The target is 2-C-methyl-D-erythritol 2,4-cyclodiphosphate synthase.

Target sequence: MRIGFGYDVHRLVEGRPLILGGVQVPHDRGLAGHSDADVLLHAVADALLGAAALGDLGAHFPDTDAKWKDADSQALLRRVVERVQHAGYAPHNVDATVLLERPKLRPHVDEMRTNIARALSFPRDAVSVKATTTEGIGFVGREEGVAAQAACTIQSA

Starting minibinder: DEEEKRRKLAMLLMIALMFQPFFIWLEQNFGPSADDGEEKVKKFEKLIDEAKKAQRKILQEANDLANQ

Computed backbone of the complex, before any changes:
Amino acid sequence: MRIGFGYDVHRLVEGRPLILGGVQVPHDRGLAGHSDADVLLHAVADALLGAAALGDLGAHFPDTDAKWKDADSQALLRRVVERVQHAGYAPHNVDATVLLERPKLRPHVDEMRTNIARALSFPRDAVSVKATTTEGIGFVGREEGVAAQAACTIQSA
Amino acid sequence: DEEEKRRKLAMLLMIALMFQPFFIWLEQNFGPSADDGEEKVKKFEKLIDEAKKAQRKILQEANDLANQ
């Protein structure tokens, strides 16, 4: 069994949707980035690649490749899972935390868990998604950006 | 030997885990503001990338040890 960690951050900007865990969350701003900027799915993907010793997401899906502009991060995650499977592993569980001040994510967490579980081909009860504020402190609390952290395990397949 | 292996594994995993709060600390203290130029943004991105590479190297050692 192998463990991986992932971390990602994106700036909050006007004129972009807020997409987290494959869910468009109603909000007056969204996340900047080359893809759809789904910081939660990026952290999960990064954790999976790390567990398999396959490098990071940027090595697999470069920002300089125009075909990934506004790409669906669920599709990117499924491609990461395929590469982990080709390395001889299967996803086993995921624990993820989104650090954002607003909006509240609780109404959306179960759908995010479902989307992650579907992409990873395992049960929803193998996925934990949590959200926290930083109490108005730092770049998260000032609503300048959103961070996500993930841990995962993979097992030999 | 097995006790020493478990102790080393726990140490490597603890170090790799501590990078997670360290990334947040880096963003808060050294992260570029909206007014910063592109050079400062790229310099900070390189710092984060180097820290992520260090974490992955430690984690790879832990995973390799655990599967010996």

All structures and binding outcomes here are a model's predictions, not measurements.

In the first step, Glu27Arg+Leu59Ser seems to diminish predicted affinity. Position 27, on the binder's first helix, touches target Val9 and Phe139 with either charge. On the second helix, Leu59 covers the target strand at Ile3, Gly4 and Phe5, whereas serine reaches only Phe5, and binder Asp64 loses its salt bridge to target Arg2. Reduced nonpolar cover is one plausible cost. The starting design remains the incumbent, the best so far and the basis of each step until bettered.

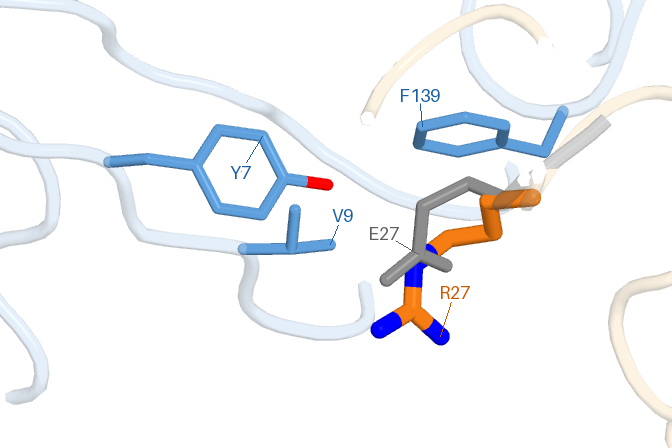
Glu27Arg beside target Tyr7, Val9 and Phe139, with the old side chain gray, the new one orange and target residues blue. These views use one predicted model apiece and draw its polar contacts as dashes; a bond that most other predictions lack is treated as absent in the text.

Taken as a pair, Leu17Met+Trp25Tyr appears to disfavor binding in the model. Both replacements lie on the first helix. Methionine meets target Phe5 as leucine does, and neither aromatic residue at 25 steadily engages the target. Binder Gln55, however, slips off Phe5, hinting at disturbed packing around that ring.

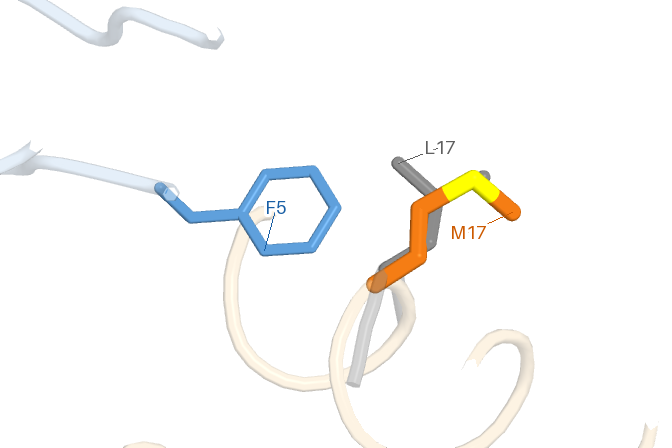
Leu17Met beside target Phe5.

The predicted effect of Glu27Trp+Arg56His+Leu59Ala on binding is strongly negative. Tryptophan adds packing and a hydrogen bond with target Tyr7. On the second helix, though, histidine trades arginine's salt bridge to target Asp56 for a hydrogen bond to the Phe5 backbone, and alanine abandons target Ile3 and Gly4. These losses may outweigh anything the larger ring offers.

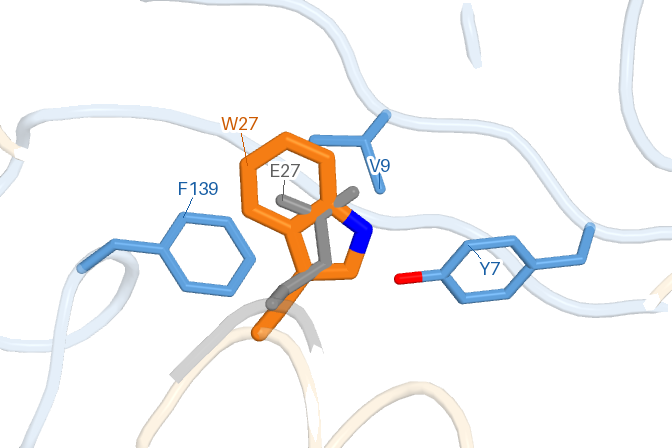
Glu27Trp with target Tyr7, Val9 and Phe139.

Computed binding, given Leu17Met+Pro32Asp+Val41Asp, drops sharply, and the model finds no reliable placement for the binder. In the incumbent, the backbone of loop residue Pro32 hydrogen-bonds to target Arg11, while Val41 on the second helix has no steady target partner. A looser loop or a charge that upsets helix packing could be responsible.

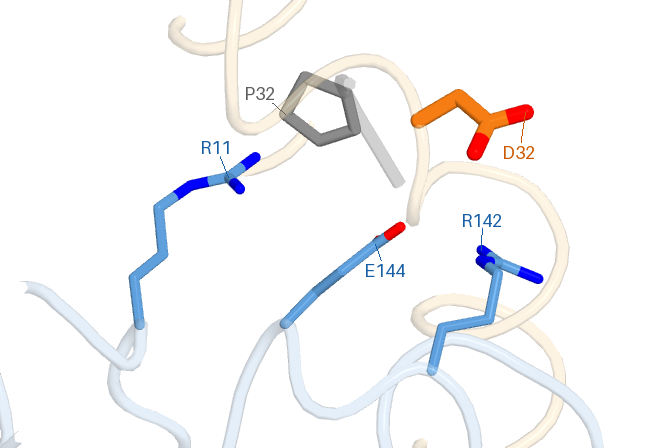
Pro32Asp, overlaid on the incumbent's pose, near target Arg11, Arg142 and Glu144.

Pro32Val+Leu59Ala+Asn63Lys: a much worse binder by prediction, with no dependable docking geometry. In the incumbent, Asn63 on the second helix rests against target Arg2 and hydrogen-bonds to the Ile3 backbone. Lysine would put a positive charge near that arginine, although the altered loop and shortened residue 59 may matter as much.

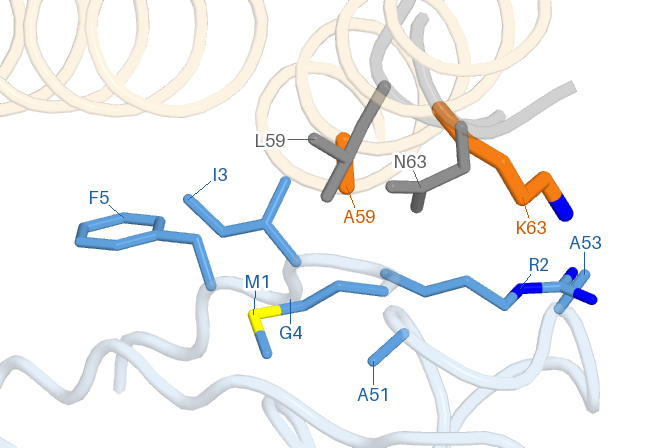
Asn63Lys and Leu59Ala along target Met1 through Phe5.

The binder with Phe19Met+Pro32Gly is expected to bind far less avidly than the incumbent, and its position is uncertain. Phe19, on the first helix, makes no lasting target contact but may support the fold. Glycine could slacken the loop that meets target Arg11.

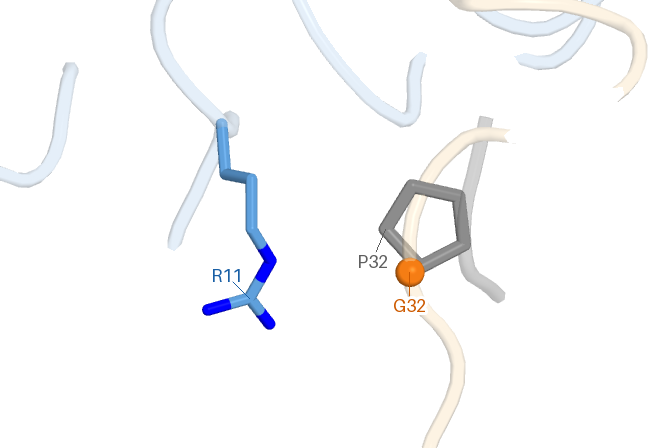
Pro32Gly near target Arg11.

Pro32Gln+Leu59Val seems to diminish predicted affinity greatly. Gln32 merely grazes target Glu144, and the hydrogen bond to Arg11 is gone. Valine retains target Ile3 and Phe5 but not Gly4. Elsewhere, binder Leu17 and Gln55 leave Phe5, and binder Lys52 loses its salt bridge to target Asp46, suggesting a disturbance well beyond the replaced residues.

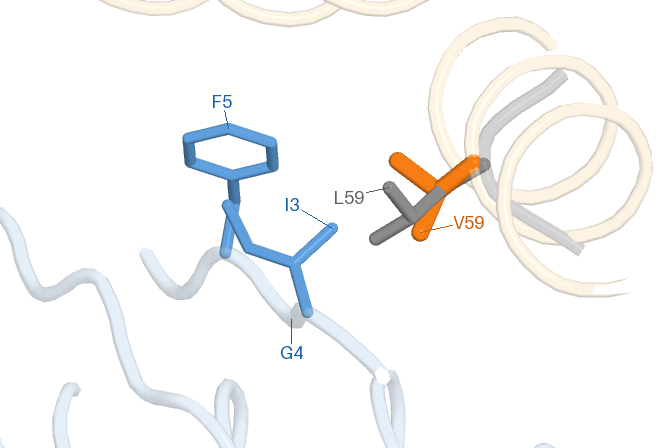
Leu59Val beside target Ile3, Gly4 and Phe5.

Taken together, Glu27Leu+Leu59Phe appears to disfavor modelled binding heavily. Both positions face nonpolar target residues in the incumbent, Val9 and Phe139 for the first and Ile3 through Phe5 for the second, yet no trustworthy complex emerges. Hydrophobicity alone seems insufficient, and phenylalanine may be too bulky against the strand.

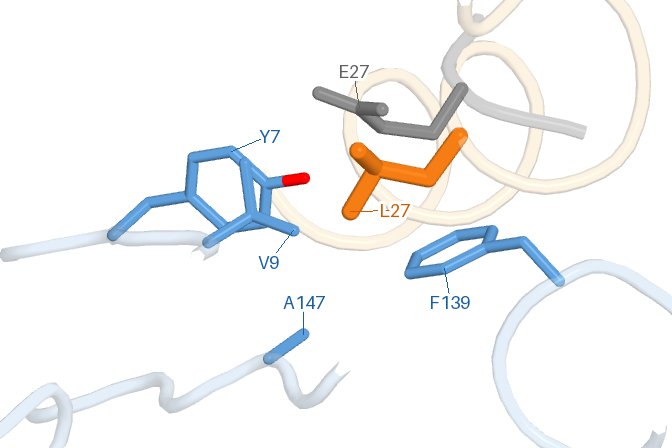
Glu27Leu, superposed on the incumbent's pose, with target Tyr7, Val9, Phe139 and Ala147.

The computed effect of Phe23Met+Lys52Leu on binding is severely negative, leaving the binding mode unresolved. In the incumbent, the helices converge on target Tyr7: Phe23 leans on it from the first, and Lys52 hydrogen-bonds to its backbone from the second while pairing with target Asp46. A leucine side chain can supply neither polar interaction, a likely part of the penalty.

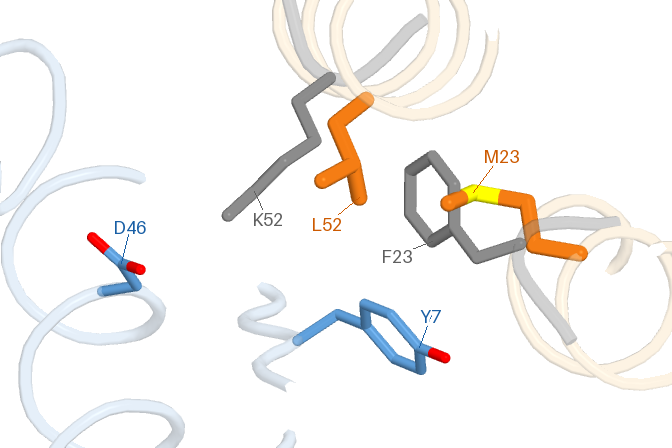
Lys52Leu and Phe23Met with target Tyr7 and Asp46.

With Ala16Ser+Leu17Ile+Phe23Trp, predicted binding falls steeply. All three first-helix positions keep their target partners, Phe5 for 16 and 17 and Tyr7 for 23, while binder Glu27 shifts from target Val9 to Tyr7. These modest changes do not explain so large a loss.

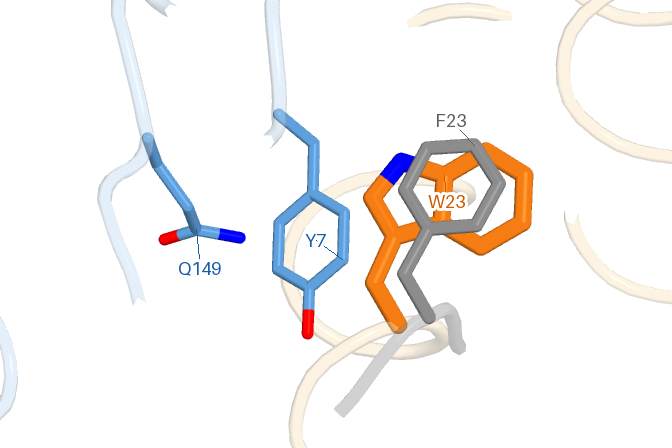
Phe23Trp beside target Tyr7 and Gln149.

Phe23Leu+Asn63Gln: a far poorer binder in the model, which cannot place it with assurance. Leucine removes an aromatic partner of target Tyr7. Glutamine keeps the amide but extends it by one carbon, possibly spoiling the hydrogen bond to the backbone of target Ile3.

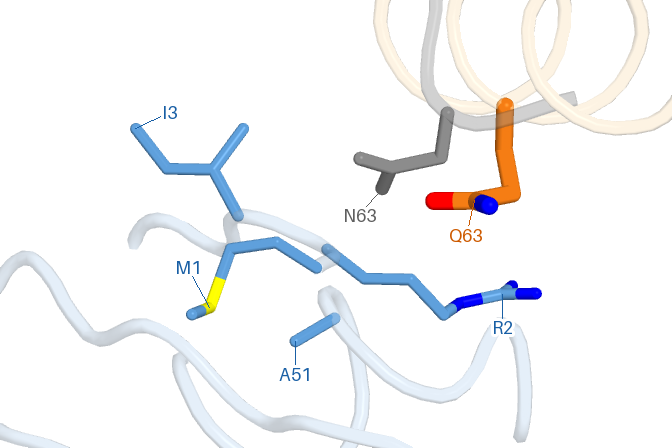
Asn63Gln near target Met1, Arg2, Ile3 and Ala51.

The binder with Leu17Ile+Phe23Leu is predicted to bind less avidly than the incumbent, still the starting design. The new side chains keep contact with target Phe5 and Tyr7, respectively, but binder Ala16 loses touch with Phe5. Branching next door at 17, or the smaller residue at 23, may shift how the helix sits.

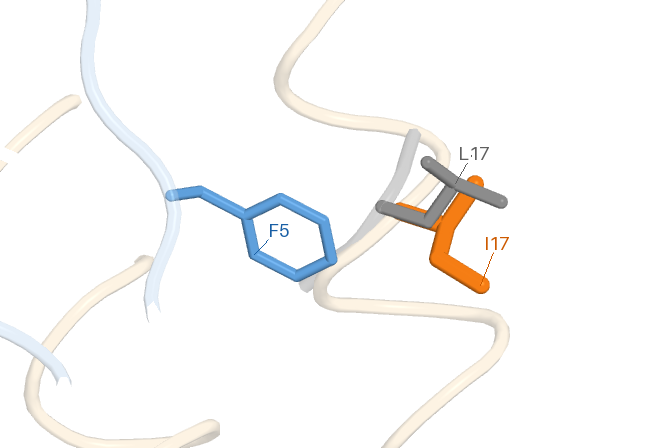
Leu17Ile beside target Phe5.

Phe23Leu+Glu27Thr+Gln55Arg seems to enhance predicted affinity, and this design becomes the incumbent. Both the Leu23 backbone and Thr27 hydrogen-bond to target Tyr7, and threonine still touches target Phe139. On the second helix, Arg55 lies against target Phe5 as glutamine does. Binder Gln28 exchanges packing on Phe139 for hydrogen bonds to target Thr134 and the Ile137 backbone, while binder Gln20 loses its bond to target Gly6 and binder Ile24 leaves Tyr7. A short polar residue at 27 may let the helix settle into this network, though no replacement is tested alone.

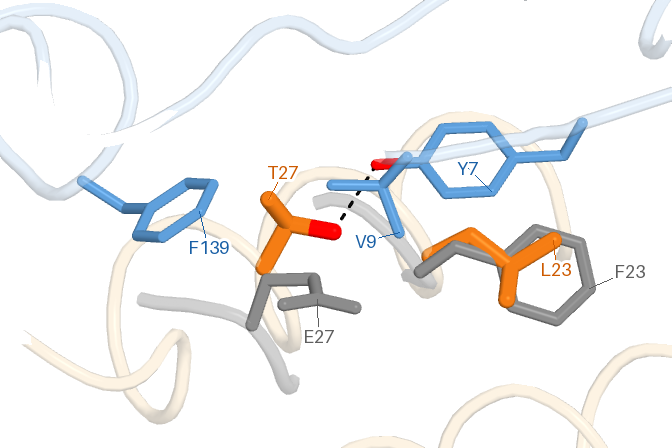
Glu27Thr and Phe23Leu with target Tyr7, Val9 and Phe139.

In combination, Thr27Ile+Asn67Tyr appears to disfavor computed binding strongly, and no convincing complex forms. Isoleucine is branched like threonine but lacks the hydroxyl for bonding to target Tyr7. Tyrosine replaces an asparagine at the end of the second helix that hydrogen-bonds to the backbone of target Met1. Either change could be costly.

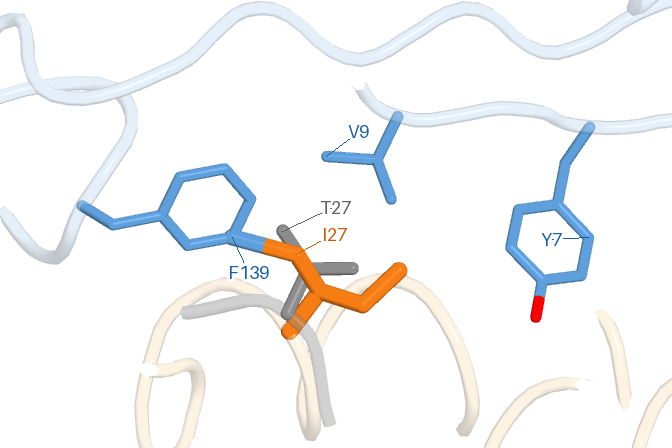
Thr27Ile with target Tyr7, Val9 and Phe139.

The expected effect of Gln20Arg+Thr27Glu on binding is markedly negative, with the binder's orientation left in doubt. In the incumbent, Gln20 on the first helix nestles against target Gln149, and Thr27 bonds to target Tyr7. Longer, charged side chains may be hard to accommodate in this arrangement.

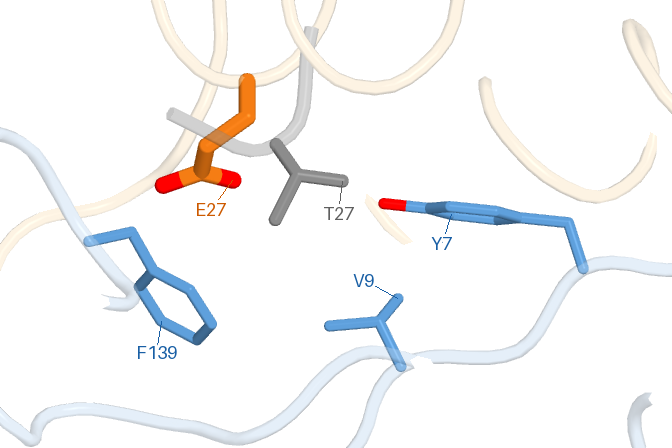
Thr27Glu, overlaid on the incumbent's pose, with target Tyr7, Val9 and Phe139.

Modelled binding, given Thr27Phe+Arg55Gln, drops a long way. Phenylalanine spreads over target Tyr7, Val9 and Phe139, but the hydrogen bonds from binder positions 23 and 27 to Tyr7 vanish, as does a backbone bond between binder Gln28 and Phe139. Gln55 keeps contact with target Phe5, and binder Arg56 gains bonds to the target backbone. The losses cluster around 27, suggesting that bulk there disrupts the polar network.

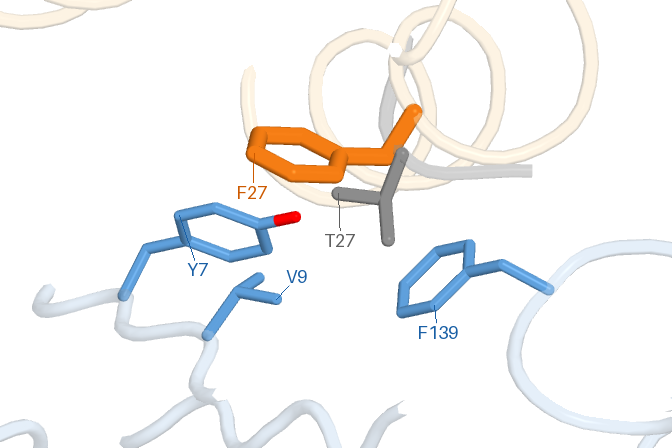
Thr27Phe with target Tyr7, Val9 and Phe139.

Asn63Asp+Asp64Lys: a much weaker predicted binder, without a credible bound position. At this end of the second helix, aspartate lacks the amide donor that asparagine can offer the backbone of target Ile3. Lysine replaces the salt-bridge partner of target Arg2 with a like charge. Moving the acid one position along apparently does not compensate.

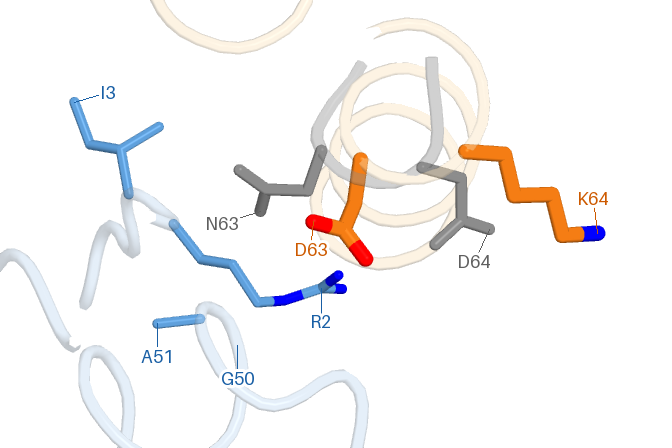
Asn63Asp and Asp64Lys, superposed on the incumbent's pose, near target Arg2, Ile3, Gly50 and Ala51.

The binder with Leu17Ile+Leu59Val is expected to bind more avidly than the incumbent, and takes its place. Both branched side chains touch target Phe5, with valine covering less of the strand than leucine, so the contacts offer no clear reason for the gain. Each replacement also appears in earlier losing combinations, which suggests that its value depends on the surrounding sequence.

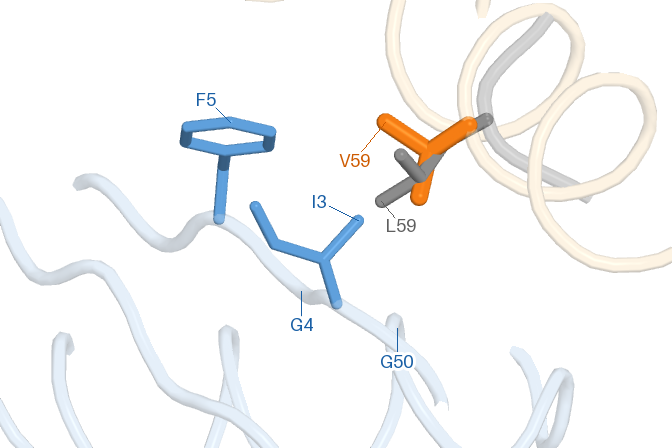
Leu59Val beside target Ile3, Gly4, Phe5 and Gly50.

Pro21Phe+Arg55Gln seems to enhance predicted affinity, and both replacements are kept. Position 21 has no steady target contact before or after, and the restored Gln55 stays against target Phe5. Binder Ser33, in the loop, gains contact with target Glu144. Removing a proline may regularize the first helix, but its contribution cannot be separated from the reversion at 55.

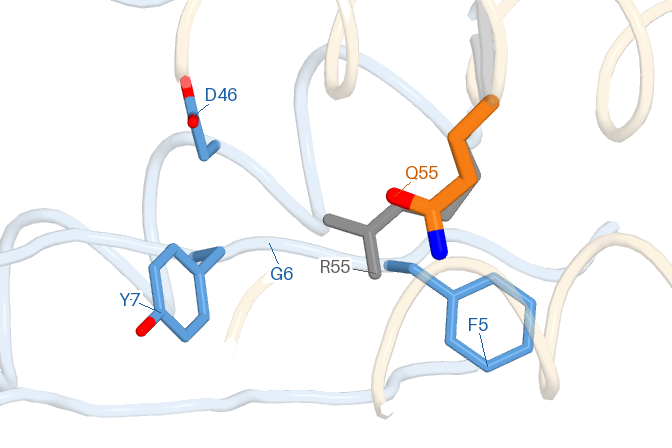
Arg55Gln with target Phe5, Gly6, Tyr7 and Asp46.

The best design overall carries Leu17Ile+Pro21Phe+Phe23Leu+Glu27Thr+Leu59Val. It is predicted to bind far better than the start, through a confidently modelled interface.

Final sequence: DEEEKRRKLAMLLMIAIMFQFFLIWLTQNFGPSADDGEEKVKKFEKLIDEAKKAQRKIVQEANDLANQ

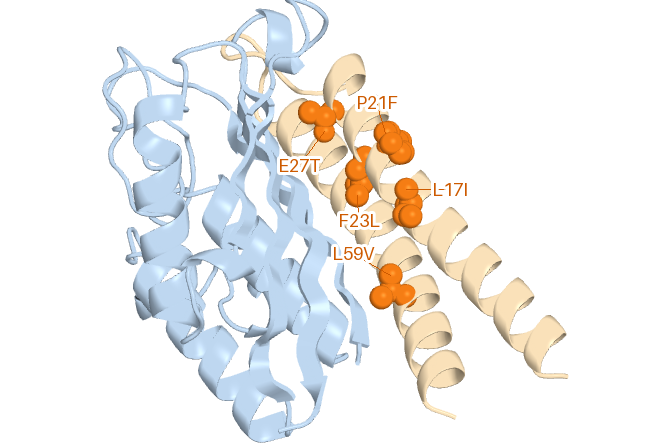
The final complex, with the target pale blue, the binder pale orange and side chains that differ from the start as orange spheres.

The predictions favor a binder that covers the target's strands with compact side chains and secures them with well-placed polar groups. Binder Ala16, Gln20, Gln55 and Val59 surround target Phe5, binder Leu23 and Ile48 meet target Tyr7, and binder Ile24 and Phe44 cover target Leu99 and Val9, respectively. Position 27 fares best as a small hydrogen-bonding threonine facing Tyr7, beside a Gln28 whose amide can engage target Thr134 and the backbone around Phe139. On the second helix, the preferred designs retain basic Lys52 and Arg56 opposite target Asp46 and Asp56, and the short amide of Asn63 at the backbone of target Ile3.

Because every replacement comes with others, the cautions are tentative. The predictions argue against bulky residues at 27, against serine, alanine or phenylalanine at 59, against replacing Pro32 near target Arg11, and against giving up the second helix's charged and amide anchors.